Q: A tyrosine on a loop of the target, an acyl-CoA thioesterase from Paenibacillus, meets both helices of a 63-residue minibinder in the starting model.

The target is: MSNETIKYNVSIAPRFEDMDAYGIIHHSRYLIYAEEAKLAFMKDPKFFATDVAAAYDKFLVTEVNIKYIRSVKYFANTLLDIELQFSIENEVKIRFDFAIYQNKSVACRGYSIHVVTDHDNRLRLELPVSLKNRYQELISQGERS

The starting binder is: GPEVLLELIREIAAEYASVVAEYEAVPPGSERAQDLAELIAFDQRLLPRMRRDYRRQKRAAAQ

Co-folded model of the target and the binder:
Amino acid sequence: MSNETIKYNVSIAPRFEDMDAYGIIHHSRYLIYAEEAKLAFMKDPKFFATDVAAAYDKFLVTEVNIKYIRSVKYFANTLLDIELQFSIENEVKIRFDFAIYQNKSVACRGYSIHVVTDHDNRLRLELPVSLKNRYQELISQGERS
Amino acid sequence: GPEVLLELIREIAAEYASVVAEYEAVPPGSERAQDLAELIAFDQRLLPRMRRDYRRQKRAAAQ
Repeated sequence: MSNETIKYNVSIAPRFEDMDAYGIIHHSRYLIYAEEAKLAFMKDPKFFATDVAAAYDKFLVTEVNIKYIRSVKYFANTLLDIELQFSIENEVKIRFDFAIYQNKSVACRGYSIHVVTDHDNRLRLELPVSLKNRYQELISQGERS
Repeated sequence: GPEVLLELIREIAAEYASVVAEYEAVPPGSERAQDLAELIAFDQRLLPRMRRDYRRQKRAAAQ
């Protein structure tokens, strides 16, 4: 199904060193926050078993797109809310769509495409069966709600 | 230089105007209004500082 995704939300605290002299977070840090959200999702046992999570370490990013919408400002207690959507595009590719918010105002939107490699950094012909099965299980649960 | 700072000021001022417009459109005292007020307060402190820095850089460049 072309519009089926698994949704995940996480809050990430920006670090003091991420800001410039004006207290504005460097744009390059947004991709790092998105990656932290992807790792939190992949390591969340509510979604994936440990062996499925470990497979993510062998994925290579092949495409990244990001649109910067609004500057992020550093407050001492600031939390950024990240909306993440995970999908399997085909037999070999996974996709994350992400949006980062400060105080419920969107700061950026983007996506990344990943492919799995083996230990020799060769592309695998298909995603791990355990990942595909878990994805289908989670999609079926969301469709019943 | 001062041209780079001027462009950043314009960007932040546009963001500020957008947040103020939304703040005026939502119910006063709402949770959304509180979220927006925090962003507004930050920009209200930031923009005068950036403008002072710009004027200083312009004066130094015109020396």

How do they fit together?

A: That tyrosine is the target's Tyr22, surrounded by binder Leu5, Leu46, Arg49, Met50 and Asp53. The binder's first helix also runs past target Arg70, Ser71 and Lys73, while its second reaches Phe75, Asn103 and Lys104. All structures and binding effects here are computed, not measured, and may be mistaken.

Q: What does L5I/F42Q/D43E do to the binder?

A: It scores far below the start, which remains the current lead. Originally, Leu5 rests against target Tyr22, Phe42 covers Gly23, Lys73 and Phe75, and Asp43 forms a salt bridge with Lys73. Trading an aromatic ring for a polar amide may be costly, but the variant has no reliable placement, and the edits cannot be separated.

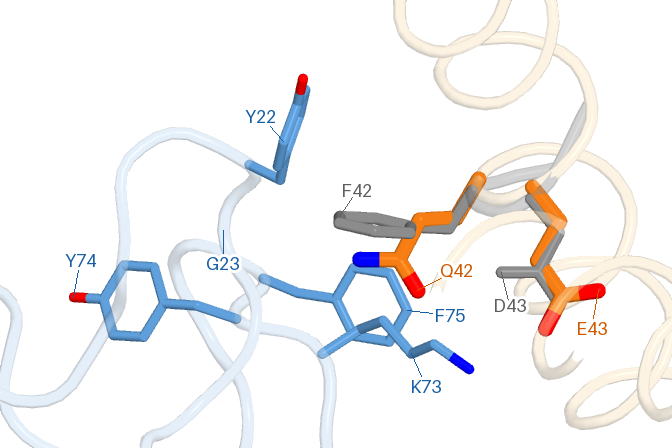
F42Q/D43E overlaid on the earlier pose, with old side chains gray, new ones orange, and target residues including Gly23, Lys73 and Phe75 blue. Each close-up shows one of several predicted models, with close polar atoms joined by dashes; the text counts only contacts that most of the models share.

Q: How about S18G/D35N/L39A?

A: Predicted binding is greatly reduced. In the start, Ser18 hydrogen-bonds to target Arg70, Asp35 pairs with Lys104, and Leu39 lies against Phe75, Gln102 and Asn103. The new pose is uncertain, though removing a hydroxyl, a charge and hydrophobic bulk plausibly weakens those contacts.

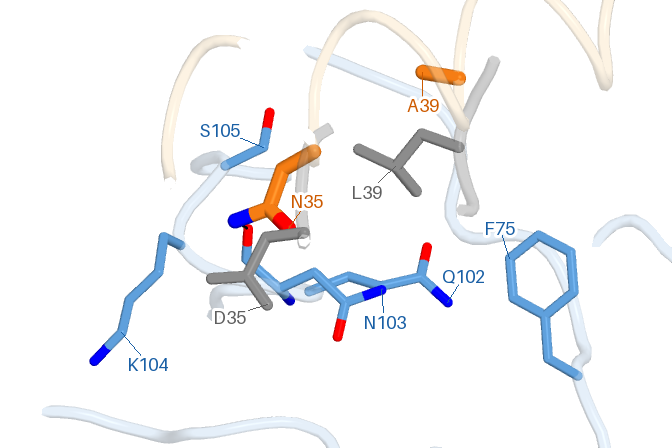
D35N/L39A beside target Phe75, Gln102, Asn103 and Lys104.

Q: And L8Y/D43N/L46K?

A: It comes out far behind in the prediction. Binder Leu8 only grazes target Tyr22 and Ile24, whereas Leu46 sits against both. No dependable pose emerges, but neutralizing Asp43 and adding a lysine nearby could make the second helix a poorer partner for the target's positive Lys73.

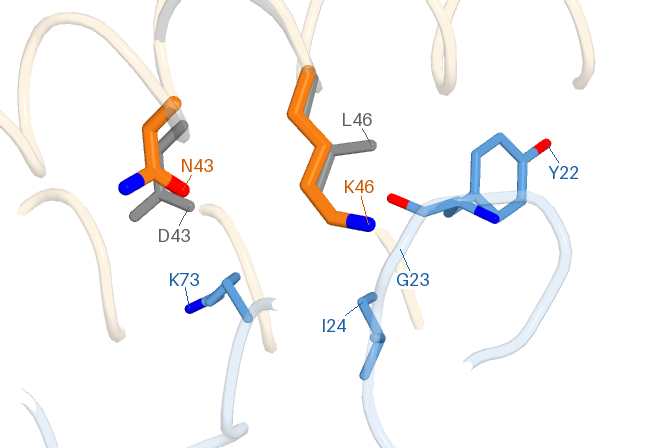
D43N/L46K overlaid on the earlier pose, with target Tyr22, Ile24 and Lys73.

Q: What happens with I12L/L39Y/F42V?

A: It is expected to reduce affinity. All the replaced residues provide hydrophobic contact, Ile12 with target Ile24, and Leu39 and Phe42 around target Phe75. A larger residue at 39 and a smaller one at 42 may fit badly, although the variant's placement is too doubtful to tell.

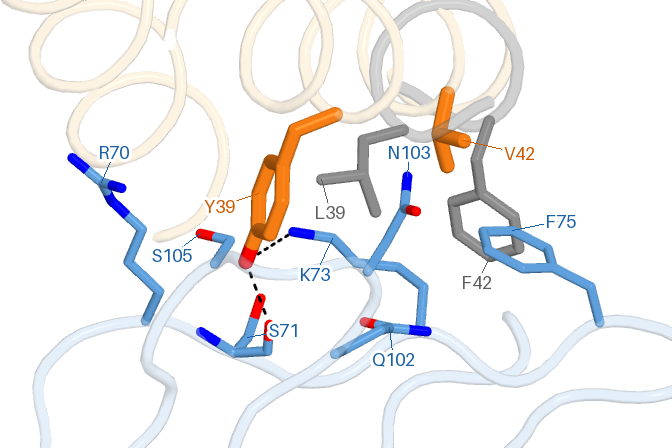
L39Y/F42V near target Lys73, Phe75, Gln102 and Asn103.

Q: What about R32W/L39T?

A: This scores below the start, with no clear binding arrangement. Binder Arg32 originally hydrogen-bonds to target Ser105 and the backbone of Asn103. Tryptophan is unlikely to reproduce those bonds, and threonine offers target Phe75 less nonpolar surface than leucine, so either edit could contribute.

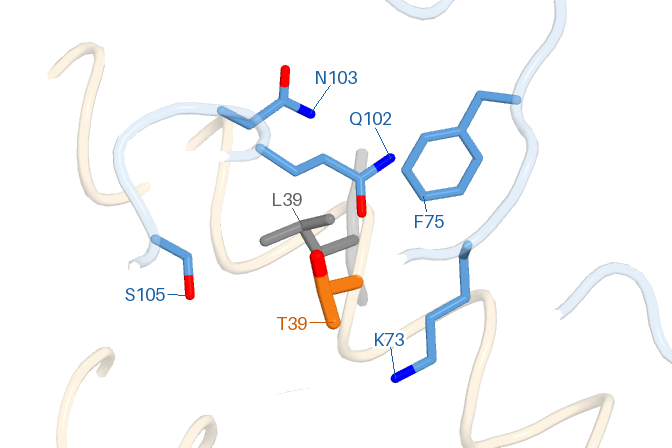
L39T with target Phe75, Gln102 and Asn103.

Q: How does L8R/D35E fare?

A: Predicted binding is improved, and this becomes the current lead. On the first helix, Arg8 exchanges leucine's marginal contacts for a salt bridge to target Asp20. On the second, Glu35 keeps aspartate's bridge to target Lys104 and backbone hydrogen bond to Asn103, while its packing shifts from Asn103 to Lys104. The added charge pair is an appealing explanation, but both edits arrive together.

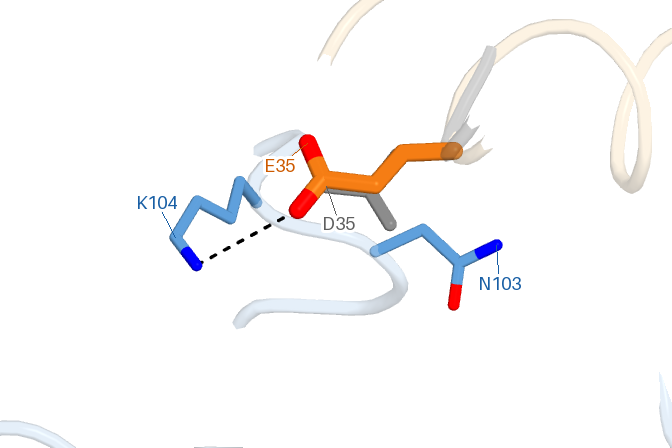
D35E alongside target Asn103 and Lys104.

Q: What does I12A/S18E/V19D do on top of that?

A: It comes out ahead in the prediction and is carried forward. Glu18 and Asp19 both form salt bridges with target Arg70, where serine offered a hydrogen bond and valine hardly reached. That attraction may outweigh Ala12 losing contact with target Ile24. Elsewhere, binder Glu35 and Phe42 gain packing against Asn103 and Ile24 respectively, while binder Glu15 and Arg32 lose theirs against Ser71 and Lys104.

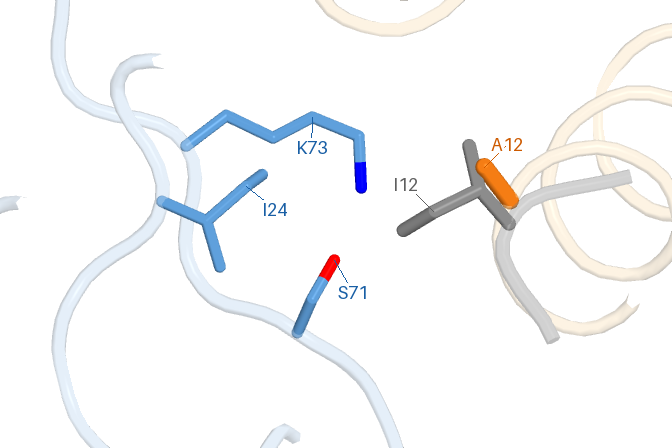
I12A near target Ile24, Ser71 and Lys73.

Q: And V4E/A12I/E38Q?

A: It scores above the current lead and replaces it. Position 4 has no lasting target contact either way, and the restored Ile12 only brushes target Ile24, Ser71 and Lys73. Gln38, like the glutamate before it, leans on target Phe75 and hydrogen-bonds to Asn103. Binder Asp43 gains packing against Lys73, but these small shifts do not clearly explain the gain.

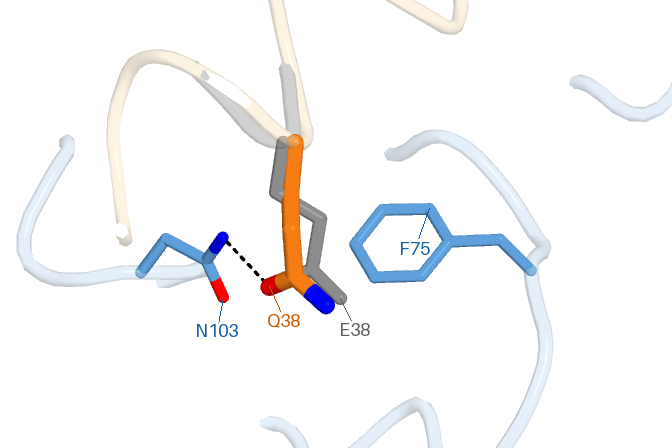
E38Q beside target Phe75 and Asn103.

Q: What about I12H/E35W?

A: Predicted binding is essentially unchanged, so the current lead stays. His12 settles more fully against target Ile24. Trp35 gives up the bridge to target Lys104 and lies against Phe75, Gln102 and Asn103. Binder Glu31 also loses its Lys104 bridge, Gln38 its bond to Asn103, and Leu39 its contact with Gln102. New packing may roughly repay the lost polar interactions.

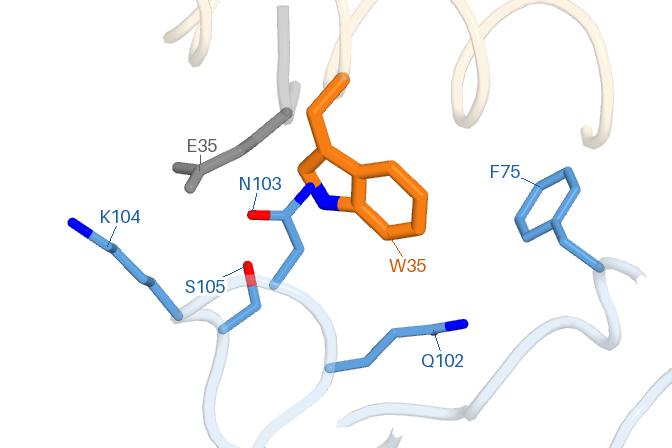
E35W among target Phe75, Gln102, Asn103 and Lys104.

Q: How does E15Q/E18Q/M50Y compare?

A: It is predicted to be very harmful. Binder Glu15 bridges to target Lys73 and hydrogen-bonds to Ser71's side chain and backbone. Gln15 loses Ser71 and makes just a hydrogen bond to Lys73, while Gln18 loses the Arg70 bridge. Tyr50 contacts target Tyr22 as methionine does, so the missing negative charges seem the likelier cause.

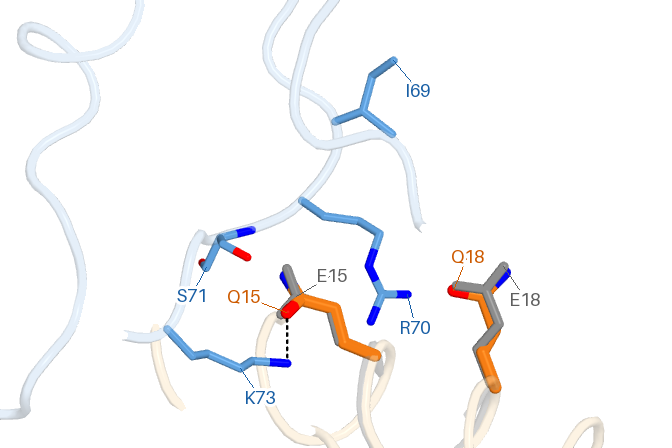
E15Q/E18Q facing target Arg70, Ser71 and Lys73.

Q: What happens with E15Y/E35D/F42M?

A: It falls far behind in the prediction. Tyr15 still touches target Arg70 and finds a hydrogen bond to the Ile69 backbone, but abandons Ser71 and Lys73. Asp35 retains the Lys104 bridge. Met42 keeps target Lys73 and swaps Gly23 and Ile24 for Phe75, while binder Leu46 gains contact with Lys73. The new contacts apparently cannot replace what Glu15 and perhaps Phe42 supply.

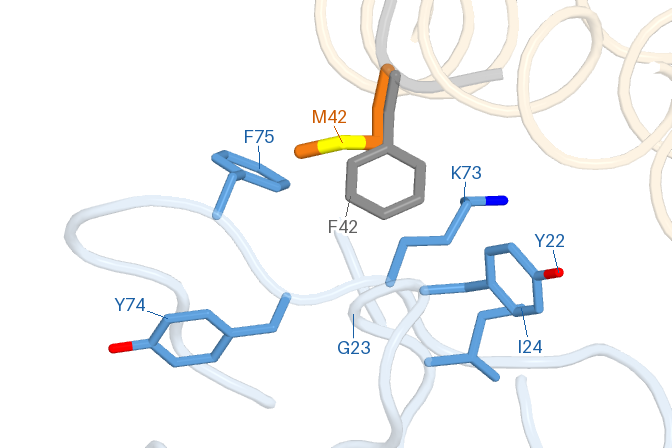
F42M with target Gly23, Ile24, Lys73 and Phe75.

Q: And E15K/E35R/R49K?

A: Predicted binding drops sharply, and the binder cannot be placed reliably. The edits at 15 and 35 put positive charges where acids paired with target Lys73 and Lys104, which probably causes repulsion. Lys49 preserves charge but may not reproduce arginine's hydrogen bond to the target's Ala21 backbone or its contact with Tyr22.

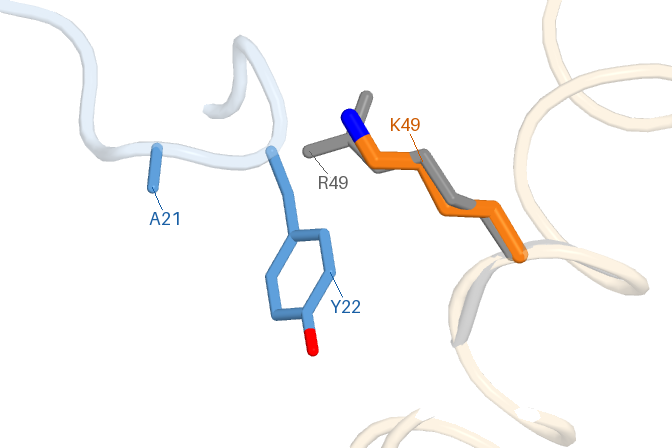
R49K overlaid on the earlier pose, beside target Ala21 and Tyr22.

Q: How about L5A/I12V/Q38M?

A: It scores below the current lead. Ala5 no longer reaches target Tyr22, Val12 only skims Ile24, and Met38 keeps Phe75 but loses the hydrogen bond to Asn103. Binder Arg8 picks up Tyr22, yet Glu31 loses its Lys104 bridge, and Leu39 and Phe42 lose packing against Asn103 and Ile24 respectively. Several small losses may add up.

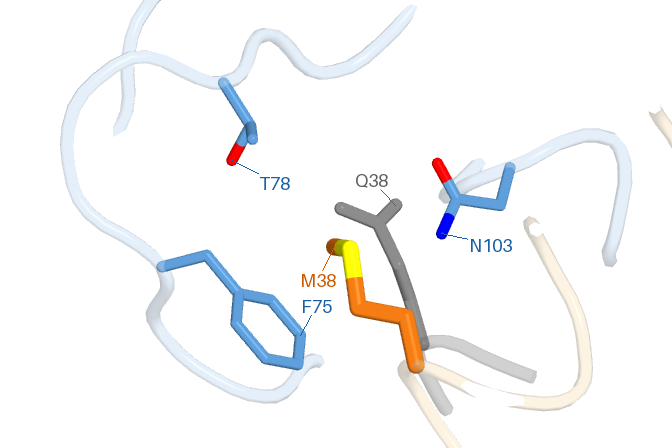
Q38M near target Phe75, Thr78 and Asn103.

Q: What does E15A/E31D/D43T do?

A: It is expected to reduce affinity greatly. Ala15 retains only packing against target Arg70, the shorter Asp31 loses Lys104, and Thr43 scarcely meets Lys73. Binder Glu11 takes over hydrogen bonding to target Ser71, but nothing replaces the salt bridges, which suggests that pairing with these lysines matters.

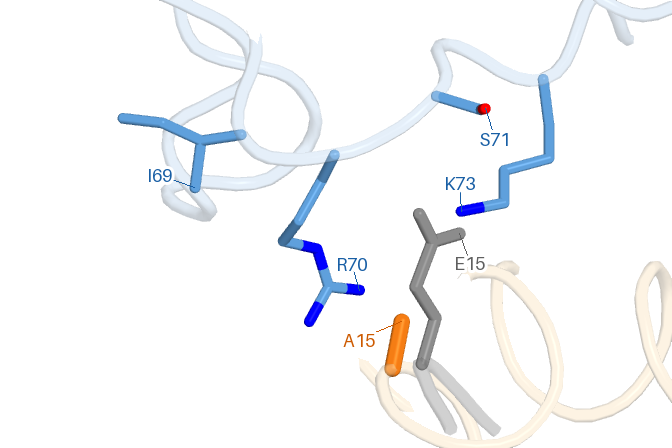
E15A beside target Arg70, Ser71 and Lys73.

Q: What about E18Q/D19V/E24L?

A: It scores far below the current lead, without a trustworthy pose. Binder Glu24 has no stable target contact to lose, whereas Glu18 and Asp19 are the salt-bridge partners of target Arg70. Removing their charges is the most plausible cause.

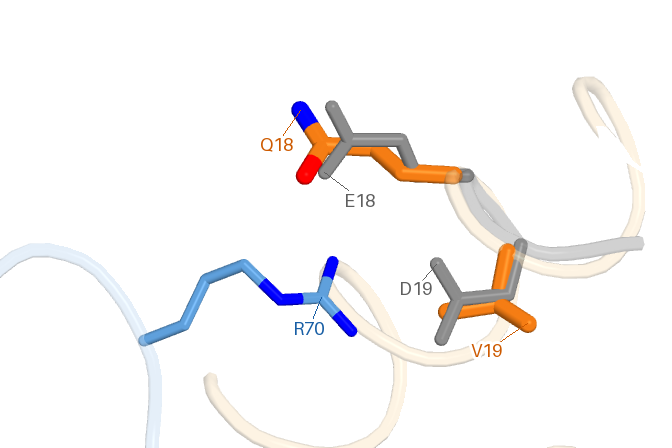
E18Q/D19V overlaid on the earlier pose, with target Arg70.

Q: How does E15R/Q38E/F42I fare?

A: It is predicted to be strongly harmful, and its binding geometry is unresolved. Arg15 may repel target Lys73, and isoleucine may not cover Gly23, Ile24 and Lys73 as Phe42's ring does. Glu38 makes the same contacts as glutamine in an earlier lead, so it is a weaker suspect.

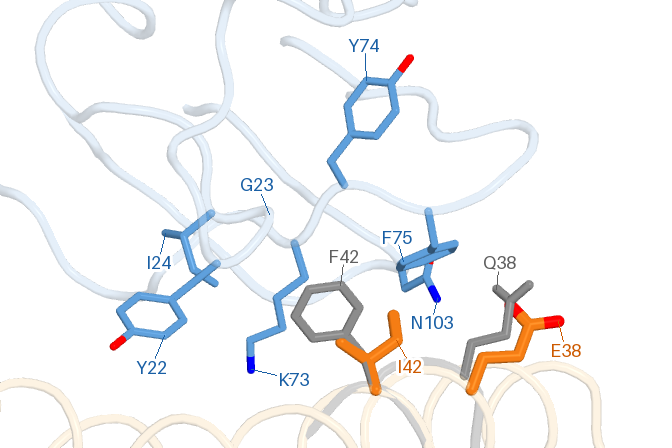
Q38E/F42I overlaid on the earlier pose, near target Ile24, Lys73, Phe75 and Asn103.

Q: And R8L/D19V/E35F?

A: Predicted binding is much reduced. Each edit replaces a salt-bridging residue with a hydrophobic one, taking partners from target Asp20, Arg70 and Lys104. No convincing pose shows the consequences. Since the Trp35 variant tolerates losing its Lys104 bridges, the changes at 8 and 19 may matter more.

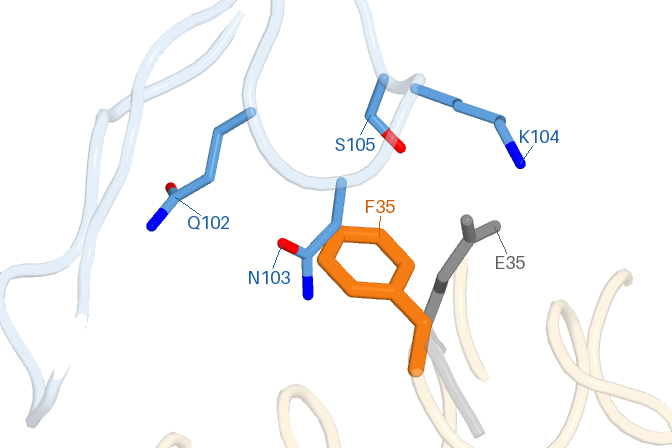
E35F overlaid on the earlier pose, beside target Gln102, Asn103 and Lys104.

Q: What happens with I12L/Q44E/L46A?

A: It is expected to enhance affinity and becomes the current lead. Leu12 nestles against target Ile24, which isoleucine only brushed. Position 44 makes no consistent target contact before or after. Ala46 loses Ile24 and nearly all contact with target Tyr22, and binder Asp43 loses packing against Lys73 but keeps its bridge. A better fit at 12, or extra negative charge near a positive site, might help, but the contacts do not settle it.

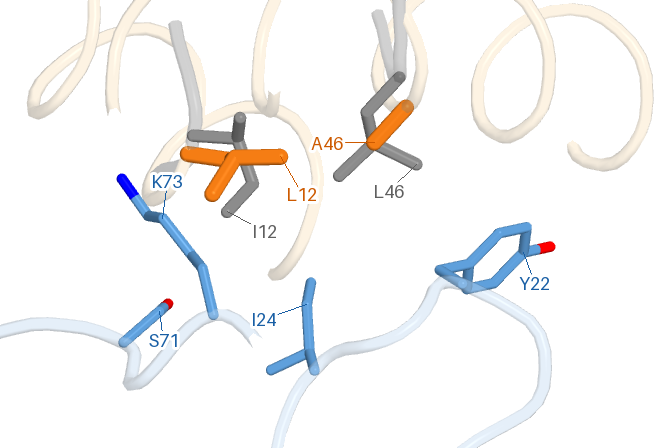
I12L/L46A with target Tyr22, Ile24, Ser71 and Lys73.

Q: Which design is best overall?

A: That one, which scores far above the start and has a confidently predicted interface. It carries V4E/L8R/I12L/S18E/V19D/D35E/E38Q/Q44E/L46A.

Its sequence is: GPEELLERIRELAAEYAEDVAEYEAVPPGSERAQELAQLIAFDERALPRMRRDYRRQKRAAAQ

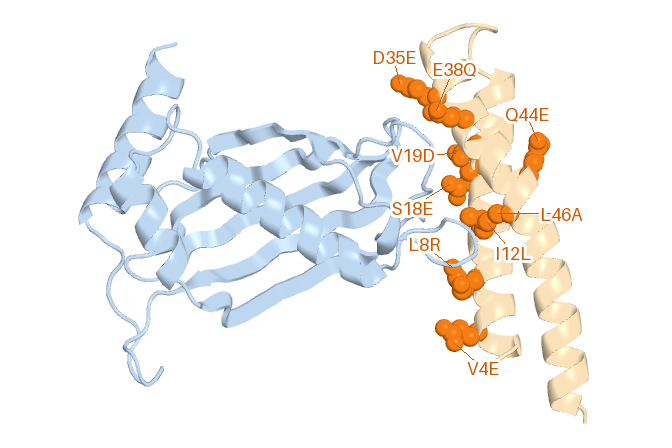
The whole final complex, with the target pale blue, the binder pale orange, and side chains that differ from the start as orange spheres.

Q: So what does this target want from a binder?

A: The predictions favor charges that complement its loops. On the first helix, that means Glu15 for target Ser71 and Lys73, acids at 18 and 19 for Arg70, and arginine at 8 for Asp20. On the second, it means Asp43 for target Lys73 and glutamates at 31 and 35 for Lys104, although tryptophan at 35 appears harmless alongside His12.

They also favor hydrophobic cover: binder Leu5 and Met50 on target Tyr22, Leu12 and Phe42 on Ile24, and Leu39 on Phe75. Hydrogen bonds complete the modelled interface, from binder Arg32 and Gln38 to Asn103, Arg49 to Ala21, and Asp53 to Tyr22. Positions 12 and 46 look more forgiving, since each holds alanine in an improved variant.

The predictions disfavor neutralizing or reversing the acids facing target Arg70 and Lys73, and every variant replacing binder Glu15, Leu39, Phe42 or Asp43 falls behind. Because the edits always come in groups, each single-residue preference remains an inference.